The binder, a nanobody, covers a largely helical surface of a phage associated protein from Neisseria. One helix offers a mix of charged and hydrophobic side chains, while nearby helices and loops add aromatic rings.

Target sequence: MNISKEQGLLIAYGGRPYIPPREVHKDFFAHIGFNAFKASGVRCELPFPIFRLSDSRKSEYFVSVRELAKAIADKEEKAKSEYRKFRS

Starting nanobody: QVQLVESGGGLVQPGGSLRLSCAASGFNFGFFWMTWVRQAPGKGPEWIATIFLSGSTVYADSTKGRFTISRDNAKNTLYLQMTSLKPEDTALYYCARLLPFAPSPLAFDYRGPGTQVTVSS

The two are predicted to dock like this:
């Protein structure tokens, strides 16, 4: 586990281990609509799940900061590999 | 409103050093991949270096080993330390905020106006 990456996100999100999808959308996925983003996460089409803490249809959705940090780290490694090949 | 403002450019002799700064405001700086780009007159933009959220970095071959990108999230500031400067480094240098998970280091939505670096005897 990369403690510094997860720790940095936890601090930025006020120490909350689970955060609302709207905050993740605003911070990392503003280029697509929120409803499309949420639907993608619920269908497990994002590199992290958007889930309910209970089975109730009225239960709020959340994103795990730990899973988000892992997804970001994976995207960073992929970007580093691709950027090394980039020609201006 | 998103703002990026570069500073630290100027006239320097070959072999010299400069440290560029990029002051960011109007967005959560620590959540964005940031990149330095330069553009010489009559040429297209040239990618220099990118820094990620983790602090890890990647450099274009032309500046690898001579330039260092860094960030200070507490000060909302991006840096480019340049050493062993050459006349071919003469360009307008600007910082840019990359799109989320940008597929290339030039896929940005905002850039600053830039700071001129001129390397000449």

Nothing here is measured: the structures and all effects on binding are computed. Residues are numbered sequentially along each chain, not by an antibody scheme. Each step makes one replacement in the parent, the best design so far.

## Step 1: Leu98

Against the parent, the variant with tyrosine in place of Leu98, in CDR3, loses heavily on predicted affinity. Leucine rests against target Tyr83, which the larger tyrosine only grazes. Hydrogen bonds appear in CDR2, but the framework lets go of target Phe86 and Ser88, suggesting that the ring unsettles its surroundings.

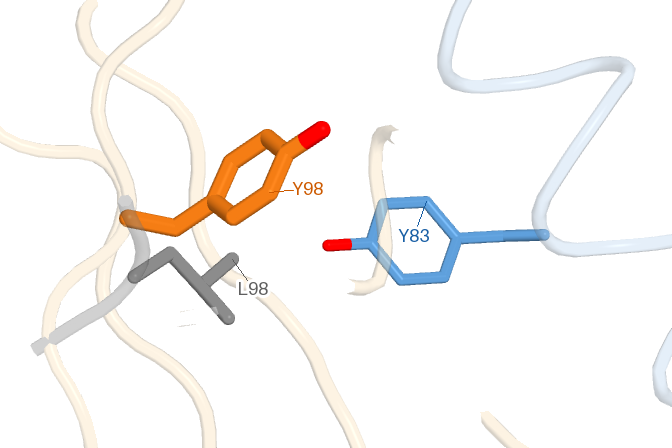
Tyrosine (orange) in place of Leu98 (gray), with target Tyr83 (blue). Dashes in these pictures mark polar contacts in a single prediction; a bond that most other predictions lack is treated as absent in the text.

## Step 2: Pro100

When the parent receives leucine in place of Pro100, in CDR3, predicted binding declines. Both side chains touch target Phe28, but leucine trades target His31 for Ile72, and contacts shift elsewhere. Proline restricts the backbone, so it may help hold the loop in shape.

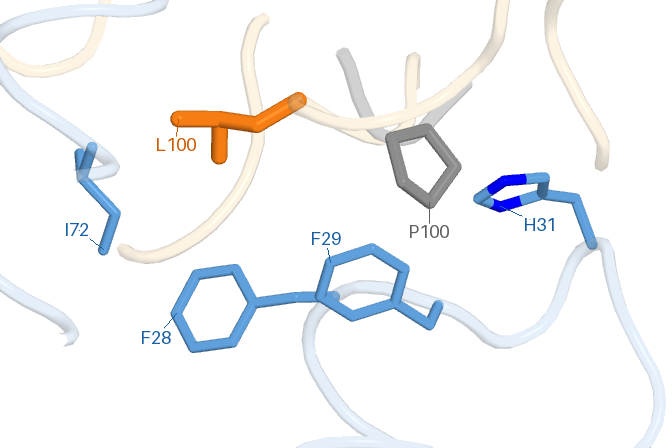
Leucine in place of Pro100, with target Phe28, His31 and Ile72.

## Step 3: Phe101

With lysine in place of Phe101, also in CDR3, modelled binding is weaker. The ring lies against target Phe29, Ile72 and Lys75; lysine leaves these and hydrogen-bonds to target His31. That polar link probably cannot repay the lost hydrophobic packing.

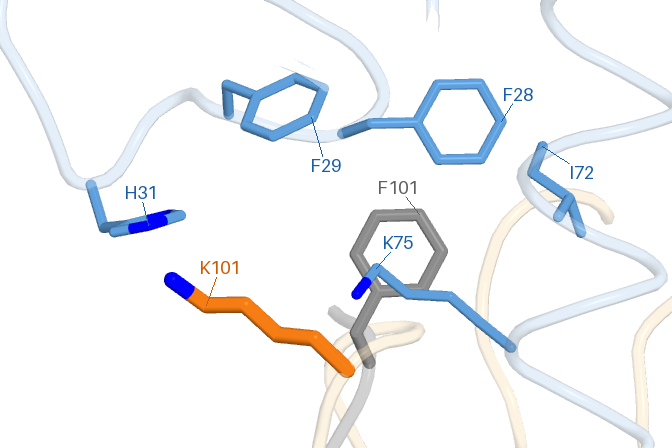
Lysine in place of Phe101, with target Phe29, His31, Ile72 and Lys75.

## Step 4: Ser54

If we put glycine in place of Ser54, in CDR2, we see roughly steady predicted binding. Serine touches target Lys5 and hydrogen-bonds to target Glu76, whereas glycine hardly reaches either. Those bonds seem to add little net benefit, perhaps because water can substitute for them. The parent keeps serine.

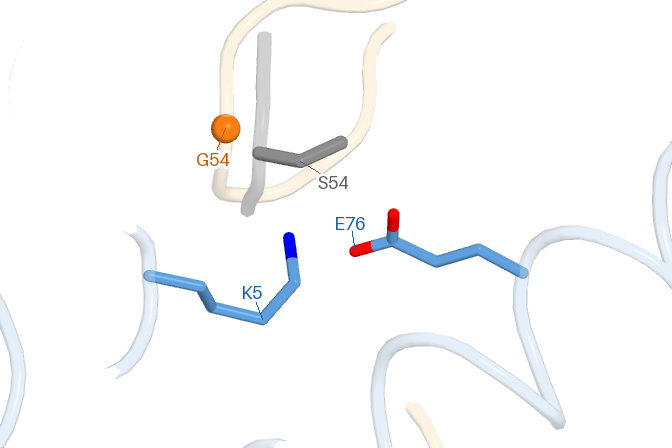
Glycine in place of Ser54, with target Lys5 and Glu76.

## Step 5: Phe52

The variant with glycine in place of Phe52, in CDR2, loses to the parent by a wide margin on predicted affinity. Phenylalanine spans Glu76, Ala79, Lys80 and Tyr83 along the target helix. Without that broad side chain, the nanobody cannot be placed reliably, which suggests the ring is an anchor.

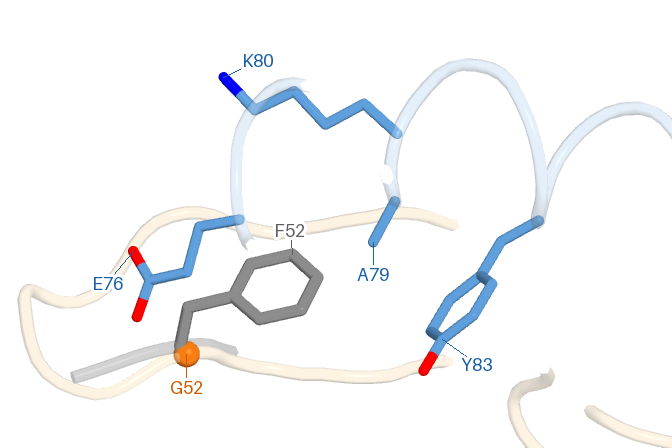
Glycine in place of Phe52, with target Glu76, Ala79, Lys80 and Tyr83.

## Step 6: Pro105

When leucine is introduced in place of Pro105, in CDR3, predicted binding improves. Leucine keeps proline's contacts with target Tyr83 and Phe86, extends to Ala79 and Glu82, and adds a backbone hydrogen bond to Tyr83. Its longer reach and its backbone NH, which proline lacks, may both help. Elsewhere some contacts lapse, while binder Leu99 and Phe101 gain target Phe28. This variant becomes the parent.

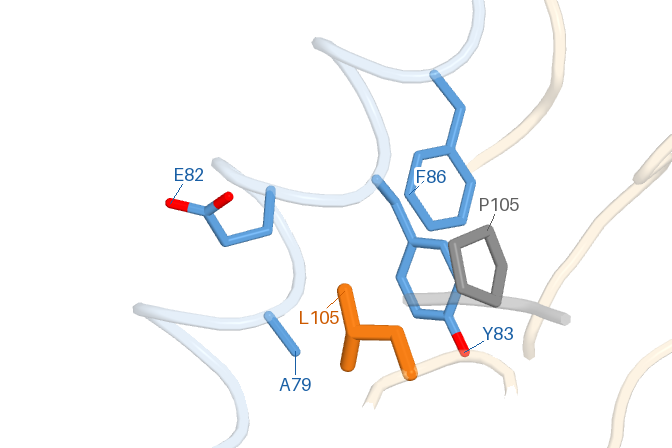
Leucine in place of Pro105, with target Ala79, Glu82, Tyr83 and Phe86, and the old binder overlaid on the new pose.

## Step 7: Phe52

Predicted binding with asparagine in place of Phe52 is much weaker. The ring's packing along the target helix, from Glu76 to Tyr83, gives way to an uncertain pose. Like glycine, a small polar amide presumably offers too little nonpolar surface.

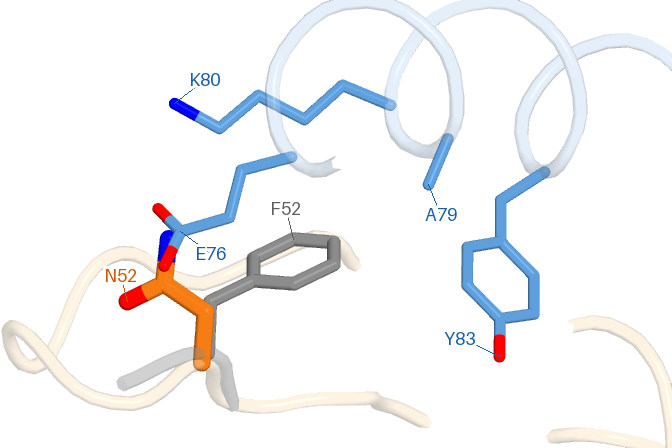
Asparagine in place of Phe52, overlaid on the parent's pose, with target Glu76, Ala79, Lys80 and Tyr83.

## Step 8: Leu53

If we introduce asparagine in place of Leu53, in CDR2, we see far looser modelled binding. Leucine touches target Ile72 and bonds through its backbone to Glu76; asparagine turns to target Lys5 instead. Neighbouring binder Ser54 also loses its backbone bond to Glu76, so a hydrophobic side chain may be what seats this loop.

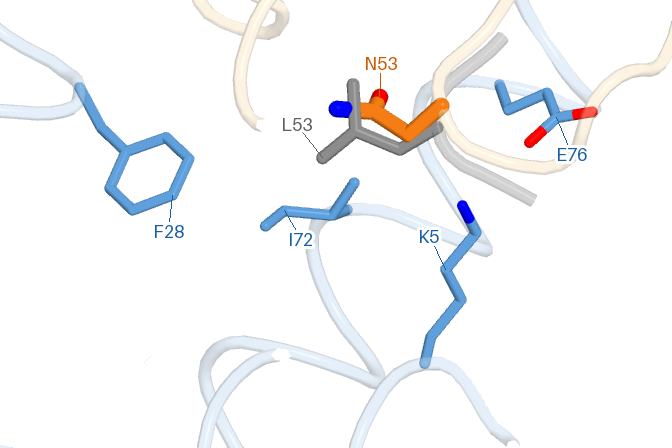
Asparagine in place of Leu53, with target Lys5, Ile72 and Glu76.

## Step 9: Leu98

Against the parent, aspartate in place of Leu98 loses badly on computed affinity. Leucine now only brushes target Tyr83, and aspartate makes no lasting target contact, so direct contacts explain little. However, binder Trp47 and Leu105 lose target Phe86, and Leu105 loses its bond to Tyr83. Taken with the tyrosine result, this suggests that leucine supports the surrounding residues.

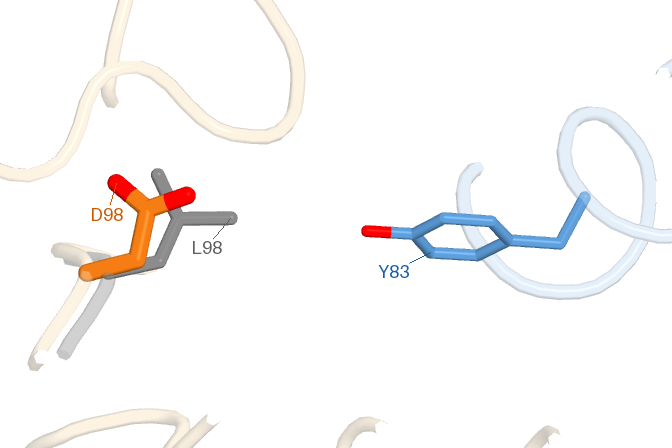
Aspartate in place of Leu98, with target Tyr83.

## Step 10: Pro100

When leucine in place of Pro100 is tried in the parent that carries Leu105, predicted binding declines sharply. Proline sits against target Phe28, while the variant finds no dependable pose. The penalty in both backgrounds fits a role for proline in shaping CDR3.

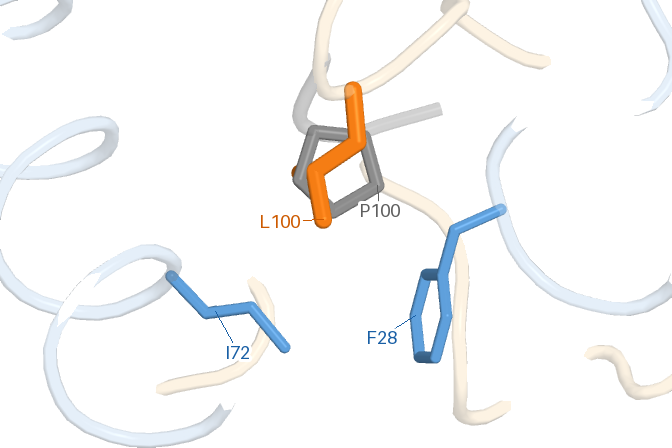
Leucine in place of Pro100, with target Phe28 and Ile72.

## Step 11: Asn28

With lysine in place of Asn28, in CDR1, predicted binding is stronger. Asparagine hydrogen-bonds to target Asp27; lysine lies against it and forms a salt bridge. Pairing opposite charges is the likely gain, though binder Pro100 also picks up target Ile72, and binder Pro103 meets target His31. This variant, carrying Lys28 and Leu105, becomes the parent.

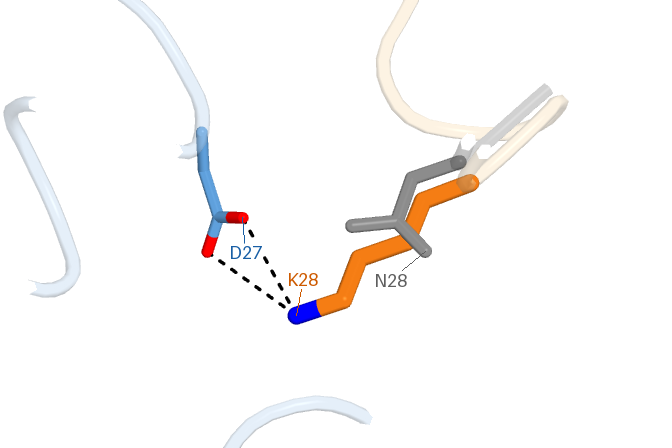
Lysine in place of Asn28, with target Asp27.

## Step 12: Phe101

If we put leucine in place of Phe101, we see much looser predicted binding. In this parent the ring nestles among target Phe29, Pro47, Phe48, Leu68, Ala71, Ile72 and Lys75, with a backbone hydrogen bond to His31. The leucine variant has no reliable placement, so hydrophobicity alone seems insufficient: the pocket appears to need the larger, flat ring.

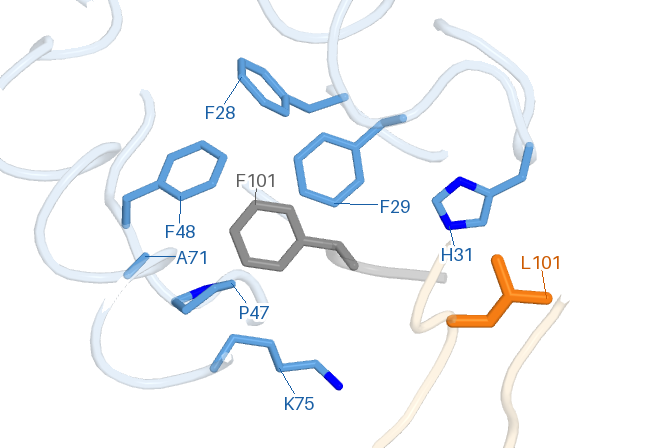
Leucine in place of Phe101, overlaid on the parent's pose, with target Phe29, Pro47, Phe48 and Ala71.

## Step 13: Ser54

The variant with arginine in place of Ser54 falls far behind the parent on predicted affinity. A salt bridge replaces serine's hydrogen bonds to target Glu76, but the pose moves. Binder Thr50 and Phe52 lose target Tyr83, and binder Trp47 loses target Phe86. Since glycine is tolerated here, bulk is the probable problem, outweighing the favorable charge.

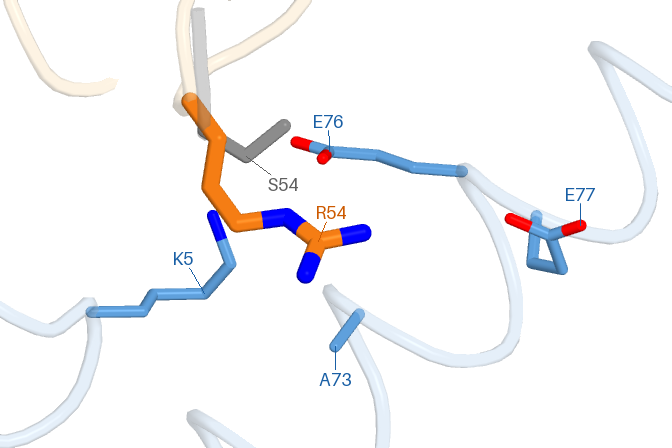
Arginine in place of Ser54, with target Lys5, Glu76 and Glu77.

## Step 14: Phe101

When the parent takes arginine in place of Phe101, modelled binding declines steeply. The ring that fills the target's pocket is gone, and no trustworthy pose emerges. Arginine has a flat tip, but burying its charge among nonpolar residues is likely to be costly.

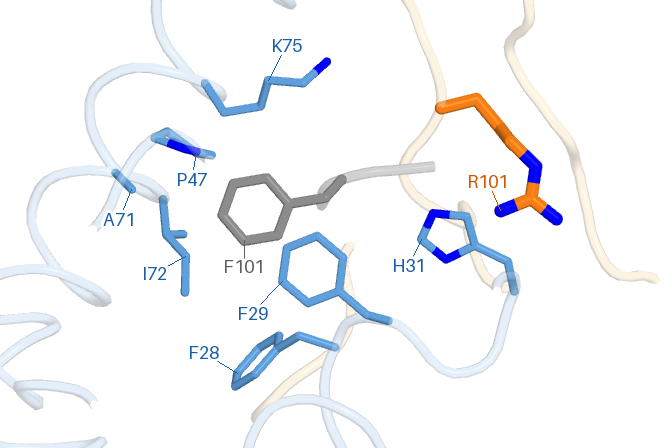
Arginine in place of Phe101, overlaid on the parent's pose, with target Phe29, Pro47, Ile72 and Lys75.

## Step 15: Phe101

Binding with threonine in place of Phe101 is predicted to be far weaker. The pose is too uncertain to assign new contacts. Short and partly polar, threonine probably cannot reach across the pocket from target Phe29 to Ile72 as the ring does.

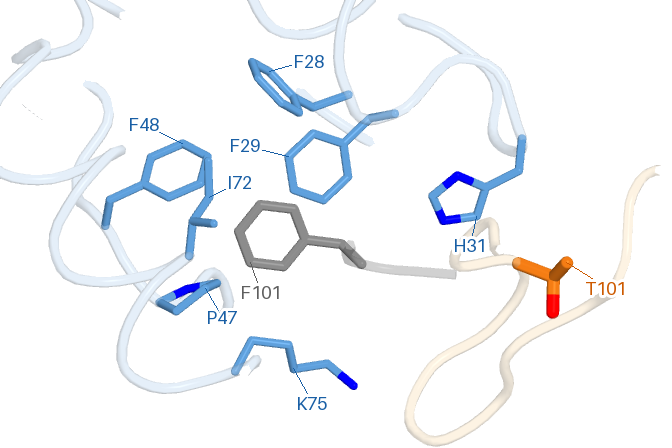
Threonine in place of Phe101, overlaid on the parent's pose, with target Phe29, Phe48 and Ile72.

## Step 16: Phe101

If we introduce glutamate in place of Phe101, we see far looser computed binding. Target Lys75 borders the ring and could in principle pair with an acid, yet the variant settles into no convincing pose. A mostly hydrophobic pocket presumably cannot compensate for stripping water from a carboxylate.

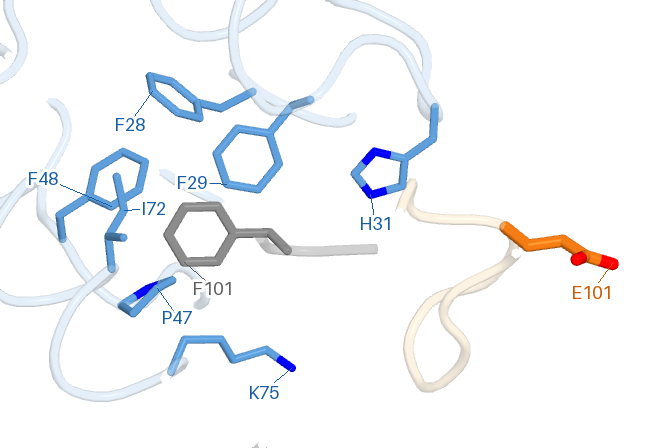
Glutamate in place of Phe101, overlaid on the parent's pose, with target Phe29, Phe48 and Lys75.

## Step 17: Leu105

Against the parent, methionine in place of Leu105 loses on predicted affinity. It keeps the contacts with target Ala79 and Tyr83, including the backbone bond, but misses Glu82, and binder Pro103 leaves target His31. Branched leucine may fit the helix more snugly than flexible methionine does.

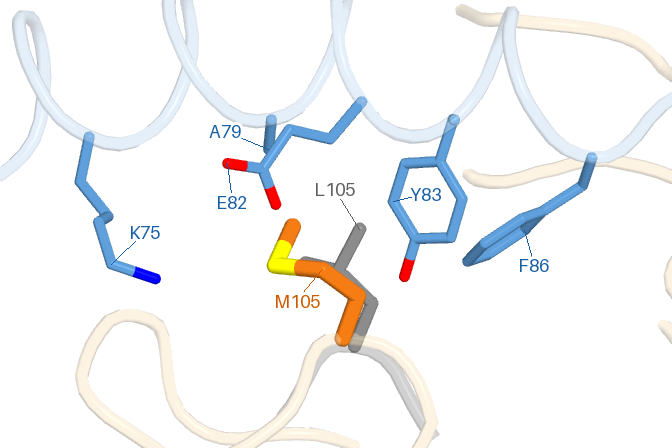
Methionine in place of Leu105, with target Ala79, Glu82 and Tyr83.

## What this target wants

The best design overall has lysine in place of Asn28 and leucine in place of Pro105. It is predicted to bind better than the starting nanobody, with moderate confidence in the modelled interface.

Final sequence: QVQLVESGGGLVQPGGSLRLSCAASGFKFGFFWMTWVRQAPGKGPEWIATIFLSGSTVYADSTKGRFTISRDNAKNTLYLQMTSLKPEDTALYYCARLLPFAPSLLAFDYRGPGTQVTVSS

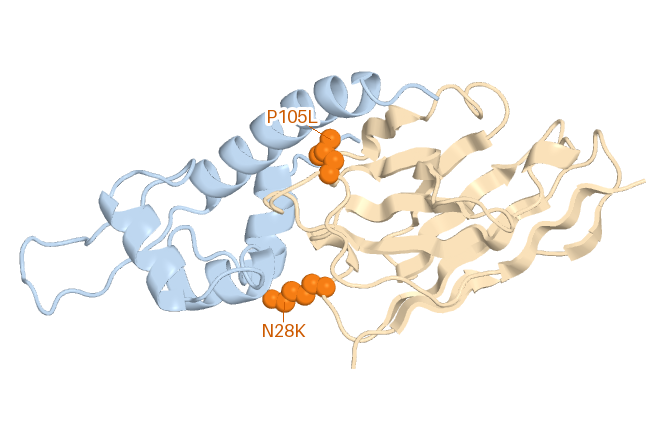
The whole complex, with the target pale blue, the binder pale orange, and binder Lys28 and Leu105 as orange spheres.

The predictions favor aromatic anchors on the binder: Phe101 in the pocket around target Phe29, Phe48 and Ile72, and Phe52 along the target helix. They favor leucine at binder position 105, against target Ala79, Glu82 and Tyr83, and a positive side chain at position 28, opposite target Asp27. Binder Phe31, Trp33 and Trp47 also line the interface, though no step tests them.

Around these, the predictions favor keeping the binder's hydrophobic Leu53 and Leu98, its rigid Pro100, and a small residue at position 54. They argue against shrinking either anchor, putting charge into the hydrophobic pocket, or accepting a salt bridge that comes at the expense of packing around target Tyr83.